# Side-chain swaps in a minibinder against the Lon proteolytic domain

The target is the proteolytic domain of Lon protease 1 from Bacillus subtilis.

Target sequence: EDQVGVVTGLAYTTVGGDTLSIEVSLSPGKGKLILTGKLGDVMRESAQAAFSYVRSKTEELGIEPDFHEKYDIHIHVPEGAVPKDGPSAGITMATALVSALTGRAVSREVGMTGEITLRGRVLPIGGLKEKALGAHRAGLTTIIAPKDNEKDIEDIPESVREGLTFILASHLDEVLEHALVG

Starting minibinder sequence: GYEELKERFERELERRLERLFREHPDYSETELSLAGRRIILRLFPEFGVDQGDEDFARLVDVFMDFFERRMRAWLASQ

The predicted pose of the binder on its target:
């Protein structure tokens, strides 16, 4: 079901495509950013980039400008995914963070993959075919992926492509528009 | 103040970018973008650019503009 602060990311591991749930929760606090779970250095950098972007765009995102003084923010990657440490979770973490900070739920039908610059531009990723196969196996119906990966969609088997809707995003704003429901 | 911080940060960013371009001449735009992101994120604490800083959004814009101009110029020279 649709949940606040929980976003399905698409991972590519040594055994193929898989999904991972990134969870963001808030607790009263003094602005600590707490990262737990299966995070390598690249995923930690993605979390920092997502936090920096959201902090820099609070007004545009409808987020309290002083949220970092009121809450500790916990980003958790649950057991069950071991990323190859590729930069693919940036839009996932940013979406989960915005969802938690605004209270807007994320669509349960959406999975996503992509990295971001500090300004929210969505960067292309590797392994879109395997990520789409994993999303399809997991029952997702919509994939948000980088605009610059459009050419890679043709490598996905037709039967899988026909079961998925691809939303091609060049900026986080487009990701949020399609992922957030509340 | 702000102008002094900006100038010092840009000088250090430029040095690290020159090293990046020299050491990784075959990086794609995507690889450069992620490397630049990493460099800027690591420079924030070194220069006291705190995520709670009231100028944070402006500083991010300035440093990303600087990085992207240098990256574009370098890619064009290849």
């Amino acid at each position: 079901e649709d949940q606040v602060g929980v976003v399905t990311g698409l991972a590519y591991t040594t055994v193929g495509g898989d999904t991972l749930s990134i969870e963001v929760s808030l607790s009263p606090g003094k602005g600590k950013l707490i990262l737990t779970g299966k995070l390598g250095d690249v995923m930690r950098e993605s979390a920092q980039a997502a936090f920096s972007y959201v902090r820099s765009k609070t007004e545009e995102l409808g987020i309290e400008p002083d949220f970092h003084e009121k809450y500790d923010i916990h980003i958790h990657v649950p057991e069950g995914a071991v990323p190859k440490d590729g930069p693919s979770a940036g839009i996932t973490m940013a979406t989960a963070l915005v969802s938690a900070l605004t209270g807007r739920a994320v669509s349960r039908e959406v999975g996503m993959t992509g990295e971001i610059t500090l300004r929210g531009r969505v960067l292309p990723i590797g392994g879109l075919k395997e990520k789409a196969l994993g999303a399809h196996r997991a029952g997702l119906t919509t994939i948000i992926a980088p605009k610059d990966n459009e050419k890679d969609i043709e490598d996905i088997p037709e039967s899988v492509r026909e079961g998925l809707t691809f939303i091609l995003a060049s900026h986080l704003d487009e990701v949020l528009e399609h992922a957030l429901v509340g | 103040g702000y102008e002094e911080l900006k100038e010092r940060f840009e000088r250090e960013l430029e040095r690290r970018l020159e090293r990046l371009f020299r050491e990784h001449p075959d990086y794609s735009e995507t690889e450069l973008s992620l490397a630049g992101r990493r460099i800027i994120l690591r420079l924030f604490p070194e220069f006291g650019v705190d995520q709670g800083d009231e100028d944070f959004a402006r500083l991010v814009d300035v440093f990303m503009d600087f990085f992207e101009r240098r990256m574009r110029a370098w890619l064009a020279s290849q």

All structures and binding outcomes described here are computational estimates, and none has been measured by experiment.

## The helices facing target E45, L118 and R119

The first mutant, D65Y, scores far below the starting design, which remains the template, the best design so far. Binder D65, on helix 3, forms a salt bridge with target R119. Tyrosine replaces that small acid with a large neutral ring, and the mutant cannot be placed reliably on the target. Loss of the charge pair is a plausible cause, though the added bulk could also contribute.

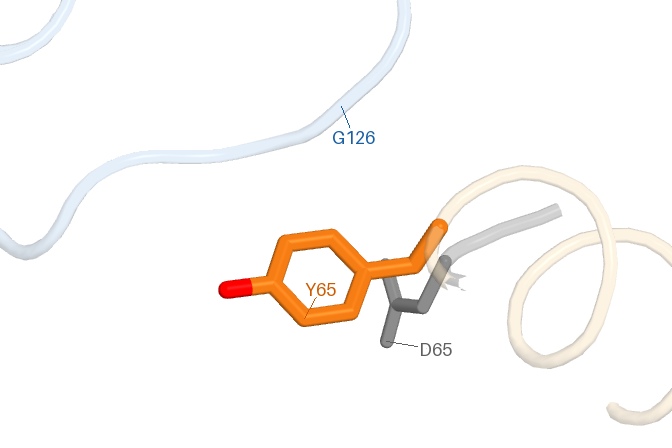
D65Y with target G126, the old binder laid onto the new pose, showing the old side chain in gray, the new one in orange and the target in blue. Here and below, any dashes link polar atoms that lie close in one sampled model; the text goes by what most predictions agree on, which may be fewer bonds.

With V60I, predicted binding is stronger. Valine and isoleucine at this helix 3 position both rest against target L118, and binder D53 gains a backbone hydrogen bond to target R55. Isoleucine keeps the branched, nonpolar character of valine and adds one carbon, so it may fill the space beside the leucine more completely. The V60I mutant becomes the template.

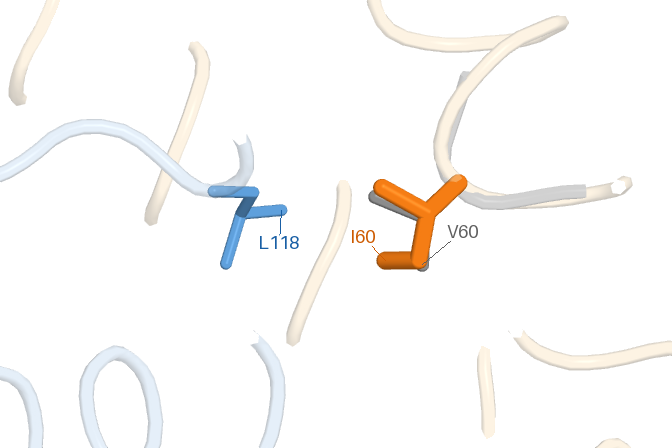
The V60I swap with target L118.

On helix 2, R38Y is expected to hurt greatly and is not kept. Binder R38 lies against target E45 and forms a salt bridge with it. Tyrosine has no positive charge to offer the glutamate, which probably explains the decline, although the mutant's binding mode is too uncertain to show what the ring does.

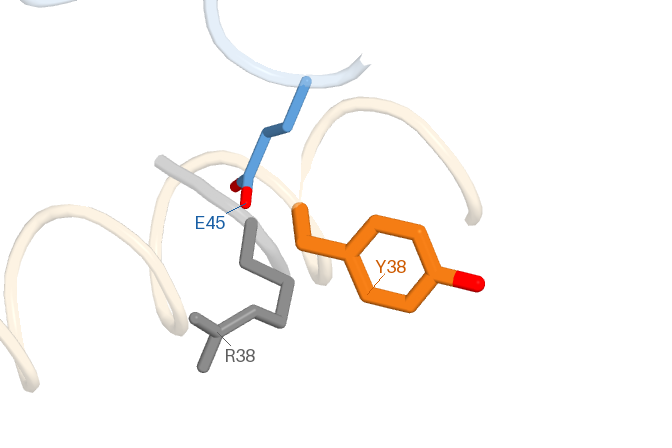
The R38Y swap with target E45.

The D65W mutant scores far below the template and is discarded. Like tyrosine, tryptophan removes the acid that pairs with target R119, and again no dependable pose emerges. Since both replacements are large and neutral, these two mutants cannot separate the effect of charge from that of size.

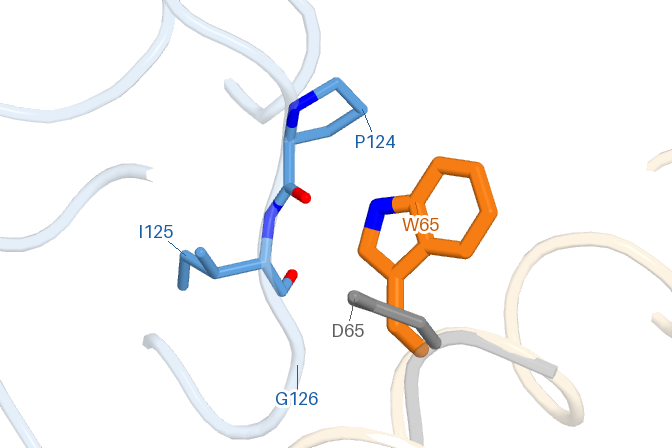
D65W with target P124, I125 and G126, the old binder laid onto the new pose.

## The surfaces around target R55 and L123

Near the start of helix 3, D53N is expected to help, and it joins V60I in the template. Binder D53 makes a backbone hydrogen bond to target R55, whereas N53 only grazes that arginine. In the neighboring loop, binder D50 gains a backbone hydrogen bond to R55, while binder Q51 loses its own, along with its packing against target F51. This rearrangement does not clearly explain the gain. One possibility is that removing a negative charge eases repulsion within an acidic stretch of the binder.

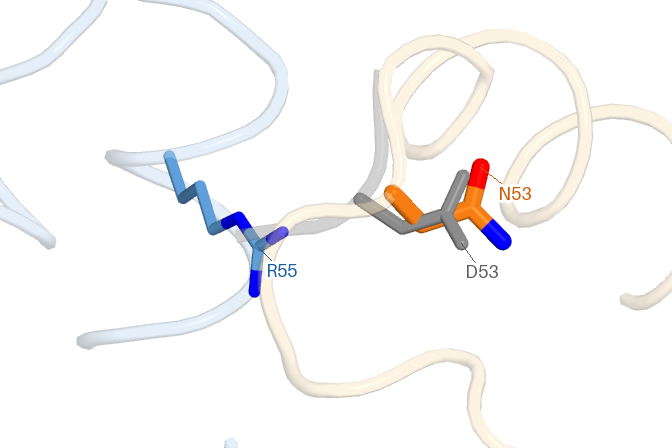
The D53N swap with target R55.

Predicted binding is far weaker for S33M, so the template keeps its serine. Binder S33, on helix 2, hydrogen-bonds to target R121 and sits against target L123. Methionine lacks the hydroxyl and is much longer, and the modelled complex becomes unreliable. The site seems to suit a small polar side chain.

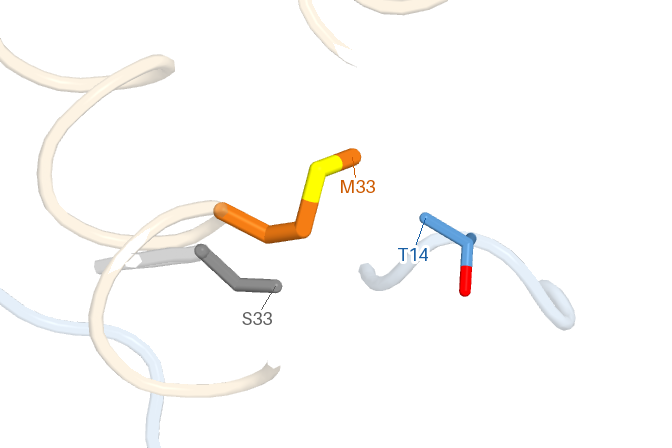
S33M with target T14, the old binder laid onto the new pose.

The N53L mutant scores about level with the template, which retains N53. Leucine, like asparagine, makes only glancing contact with target R55, and binder D61 loses its backbone hydrogen bond to target R119 at no evident cost. That an amide and a hydrocarbon fare alike suggests that the earlier gain here owes more to removing aspartate than to any special property of asparagine.

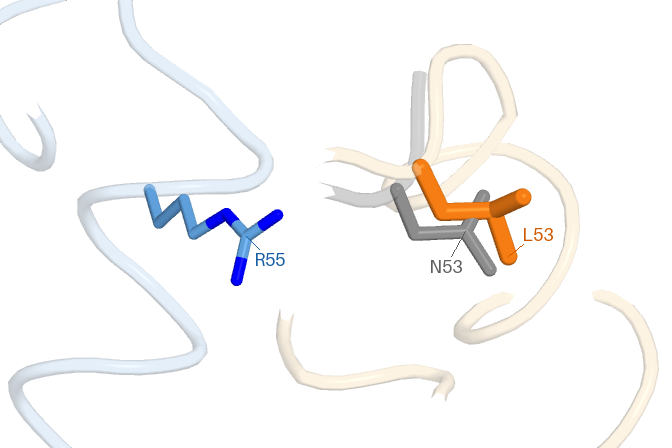
The N53L swap with target R55.

In the loop before helix 2, Y27D leaves predicted binding essentially unchanged and is not carried forward. Neither residue makes lasting contact with the target, which may be why so large a chemical change is tolerated. Two backbone hydrogen bonds disappear, from binder D50 to target R55 and from binder D61 to target R119, so neither appears decisive.

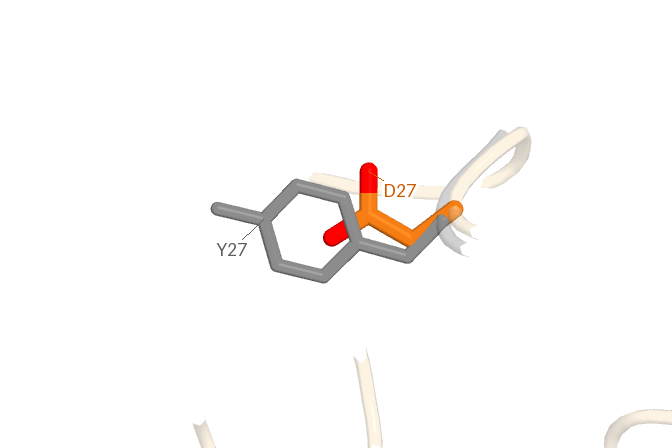
The Y27D swap, with no target residue close enough to draw.

The triple mutant L32F/Q51V/F63M scores slightly above the template and replaces it. Binder Q51 only brushes target R55, while V51 makes a backbone hydrogen bond to it, and binder D50 loses the corresponding bond. Valine's side chain cannot hydrogen-bond, so any influence it has probably comes through the shape of the loop. Binder positions 32 and 63 have no persistent target contact before or after. Because the three swaps arrive together, the small gain cannot be assigned to any one of them.

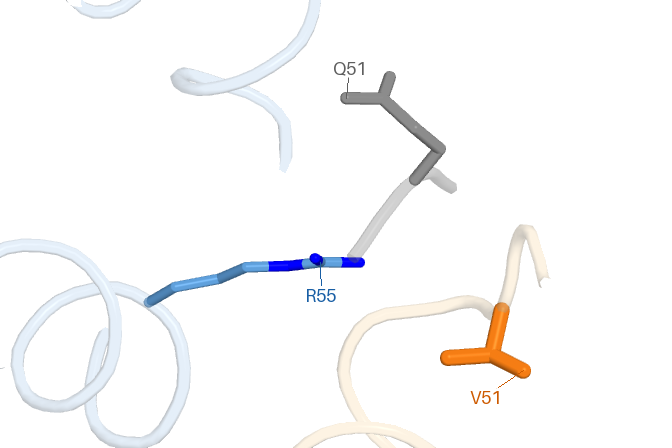
Q51V with target R55, the old binder laid onto the new pose.

## Along the binder's second and third helices

On helix 3, L59F makes predicted binding much weaker and is dropped. Binder L59 has no regular partner on the target, and the mutant has no trustworthy pose, so the contacts do not explain the result. The larger, rigid ring may disturb the way the binder's own helices fit together.

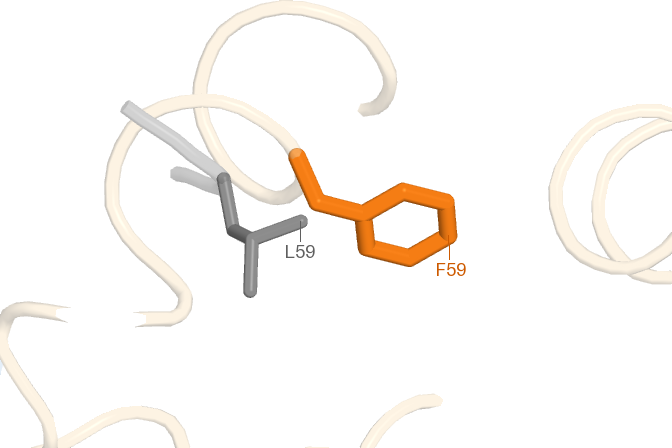
The L59F swap, with no target residue close enough to draw.

The helix 2 mutant A35G scores far below the template and is also set aside. Binder A35 does not consistently touch the target, and the mutant's placement is uncertain, so contacts again offer no explanation. Glycine removes a methyl group and makes the backbone more flexible, which could destabilize the helix that presents binder R37 and R38.

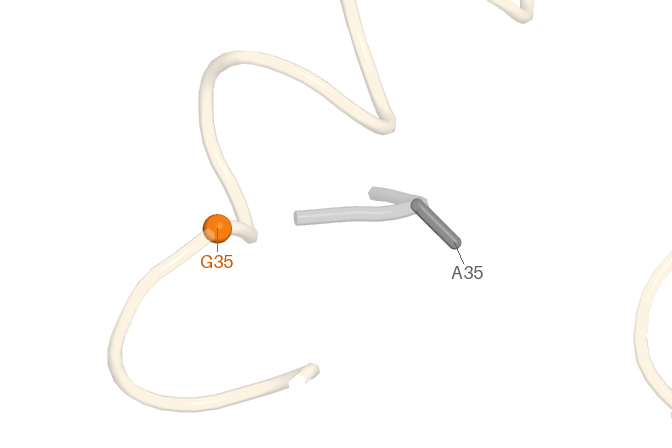
A35G, the old binder laid onto the new pose, with no target residue close enough to draw.

Back on helix 3, D65Q is expected to hurt severely, and the aspartate stays. The salt bridge from binder D65 to target R119 gives way to a complex with no well-defined arrangement. Glutamine is polar and much smaller than tyrosine or tryptophan, yet it also causes a large decline. The simplest inference from all three swaps is that this position needs its negative charge.

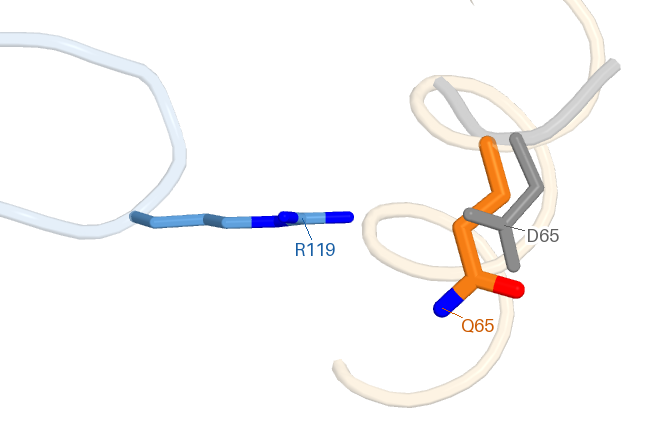
D65Q with target R119, the old binder laid onto the new pose.

For S33W, predicted binding is far weaker, leaving the template unchanged. Binder S33 has its hydrogen bond to target R121 and its contact with target L123, whereas the tryptophan mutant cannot be positioned with confidence. Methionine and tryptophan both add bulk and remove the hydroxyl, so crowding, the missing bond or both could be responsible.

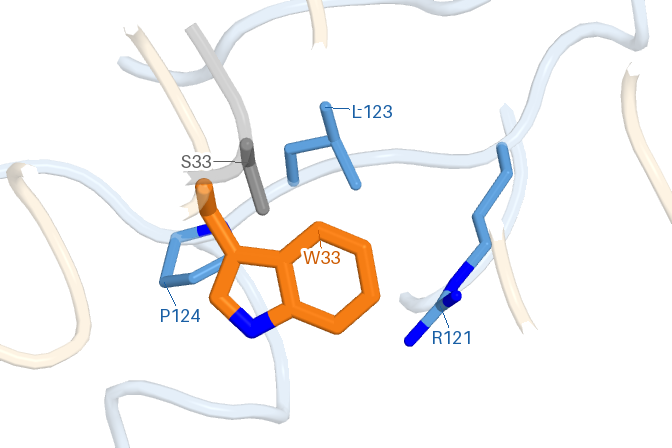
S33W with target R121, L123 and P124, the old binder laid onto the new pose.

## Helix 2 against target A49 and L118

The R37Y mutant scores far below the template and is not retained. Binder R37 lies against target A49, E115 and L118, forms a salt bridge with E115, and hydrogen-bonds to the backbone of target I116. Arginine suits this mixed site because it carries a charged, hydrogen-bonding tip on a flexible nonpolar stem. A rigid, neutral tyrosine presumably cannot fill both roles, and no reliable pose is found.

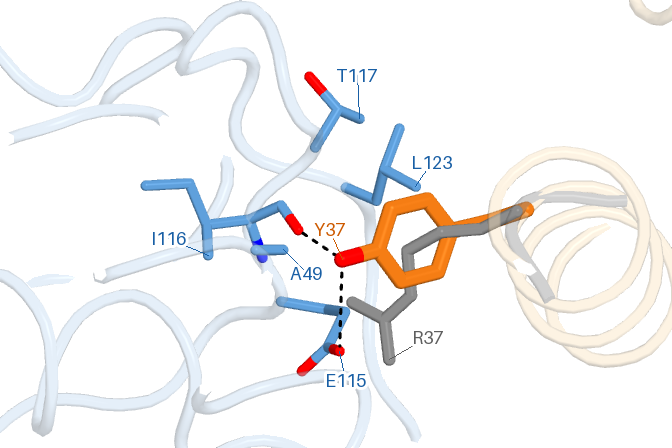
R37Y with target A49, E115, I116, T117 and L123, the old binder laid onto the new pose.

At the same position, R37M gives much weaker predicted binding, so arginine remains. Methionine rests on target A49, T117 and L118 but makes neither the salt bridge to E115 nor the hydrogen bond to I116. Along helix 2, binder S33, L34 and L41 lose contact with target L123, P87 and Q48, respectively. Binder V51 and I60 gain contacts with target H68 and S52, while binder R72 comes close to the like-charged target R121. Together, the two swaps suggest that nonpolar packing cannot substitute for arginine's charged tip.

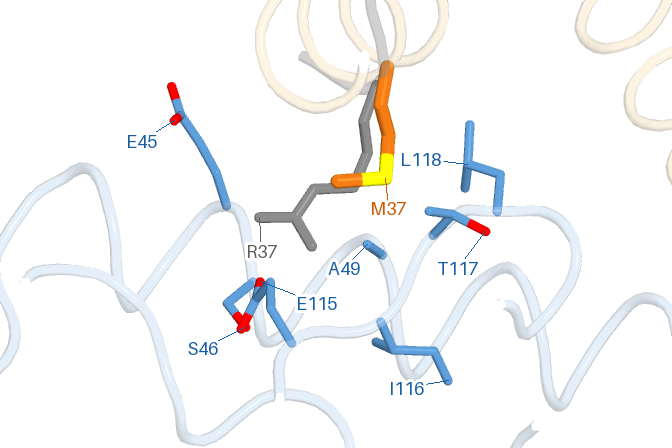
The R37M swap with target E45, S46, A49, E115, I116, T117 and L118.

The L41V swap is expected to hurt greatly and is not adopted. Binder L41 spans target Q48, A49 and L118, but the shorter valine reaches only L118. Binder R38 loses its salt bridge to target E45, binder I60 its contact with L118, and binder R37 its packing against target E115. New contacts from binder L34, R37 and V51 to target E115, S46 and H68, respectively, evidently do not compensate. Leucine's reach, and perhaps its greater preference for a helix, may keep the surrounding interface aligned.

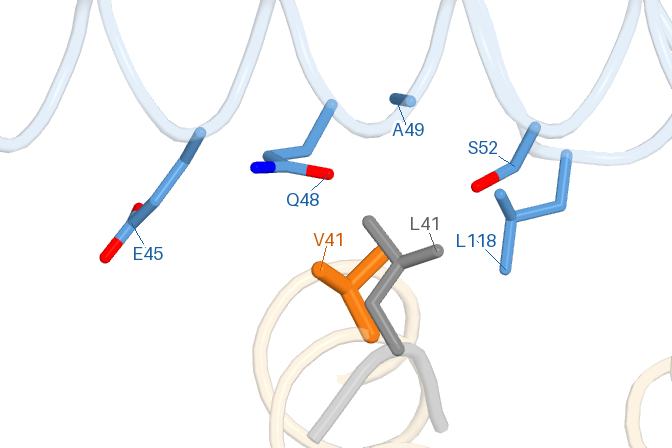
The L41V swap with target E45, Q48, A49, S52 and L118.

## The interface as a whole

The best design carries L32F/Q51V/D53N/V60I/F63M. It scores far above the starting design, and its interface is predicted with confidence.

Final sequence: GYEELKERFERELERRLERLFREHPDYSETEFSLAGRRIILRLFPEFGVDVGNEDFARLIDVMMDFFERRMRAWLASQ

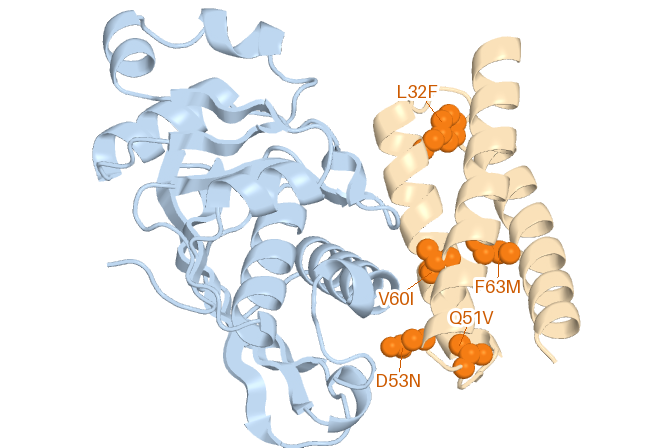
The whole final complex, with the target in pale blue, the binder in pale orange and the side chains that differ from the start as orange spheres.

The predictions favor a binder that surrounds target L118 with nonpolar side chains, here I40, L41, I60 and M64, while F56 covers target S52, R55 and S56. Reach appears to matter, since leucine is preferred to valine at binder position 41, and isoleucine to valine at 60.

Around this patch, they favor complementary charges: binder R37 for target E115, binder R38 for target E45, and binder D65 for target R119. Binder R42 also pairs with E45, and binder D61 and E68 with R119, although no swap tests them. Near target R55 the requirements seem looser, with a neutral residue preferred at binder position 53. In the final model, N53 hydrogen-bonds to R55 and to the backbone of target P65.

The predictions disfavor removing the charge at binder positions 37, 38 or 65, replacing the small polar S33 with a bulky residue, and shortening L41. They also disfavor glycine at 35 and phenylalanine at 59, where the original residues probably support the fold that holds the interface in place.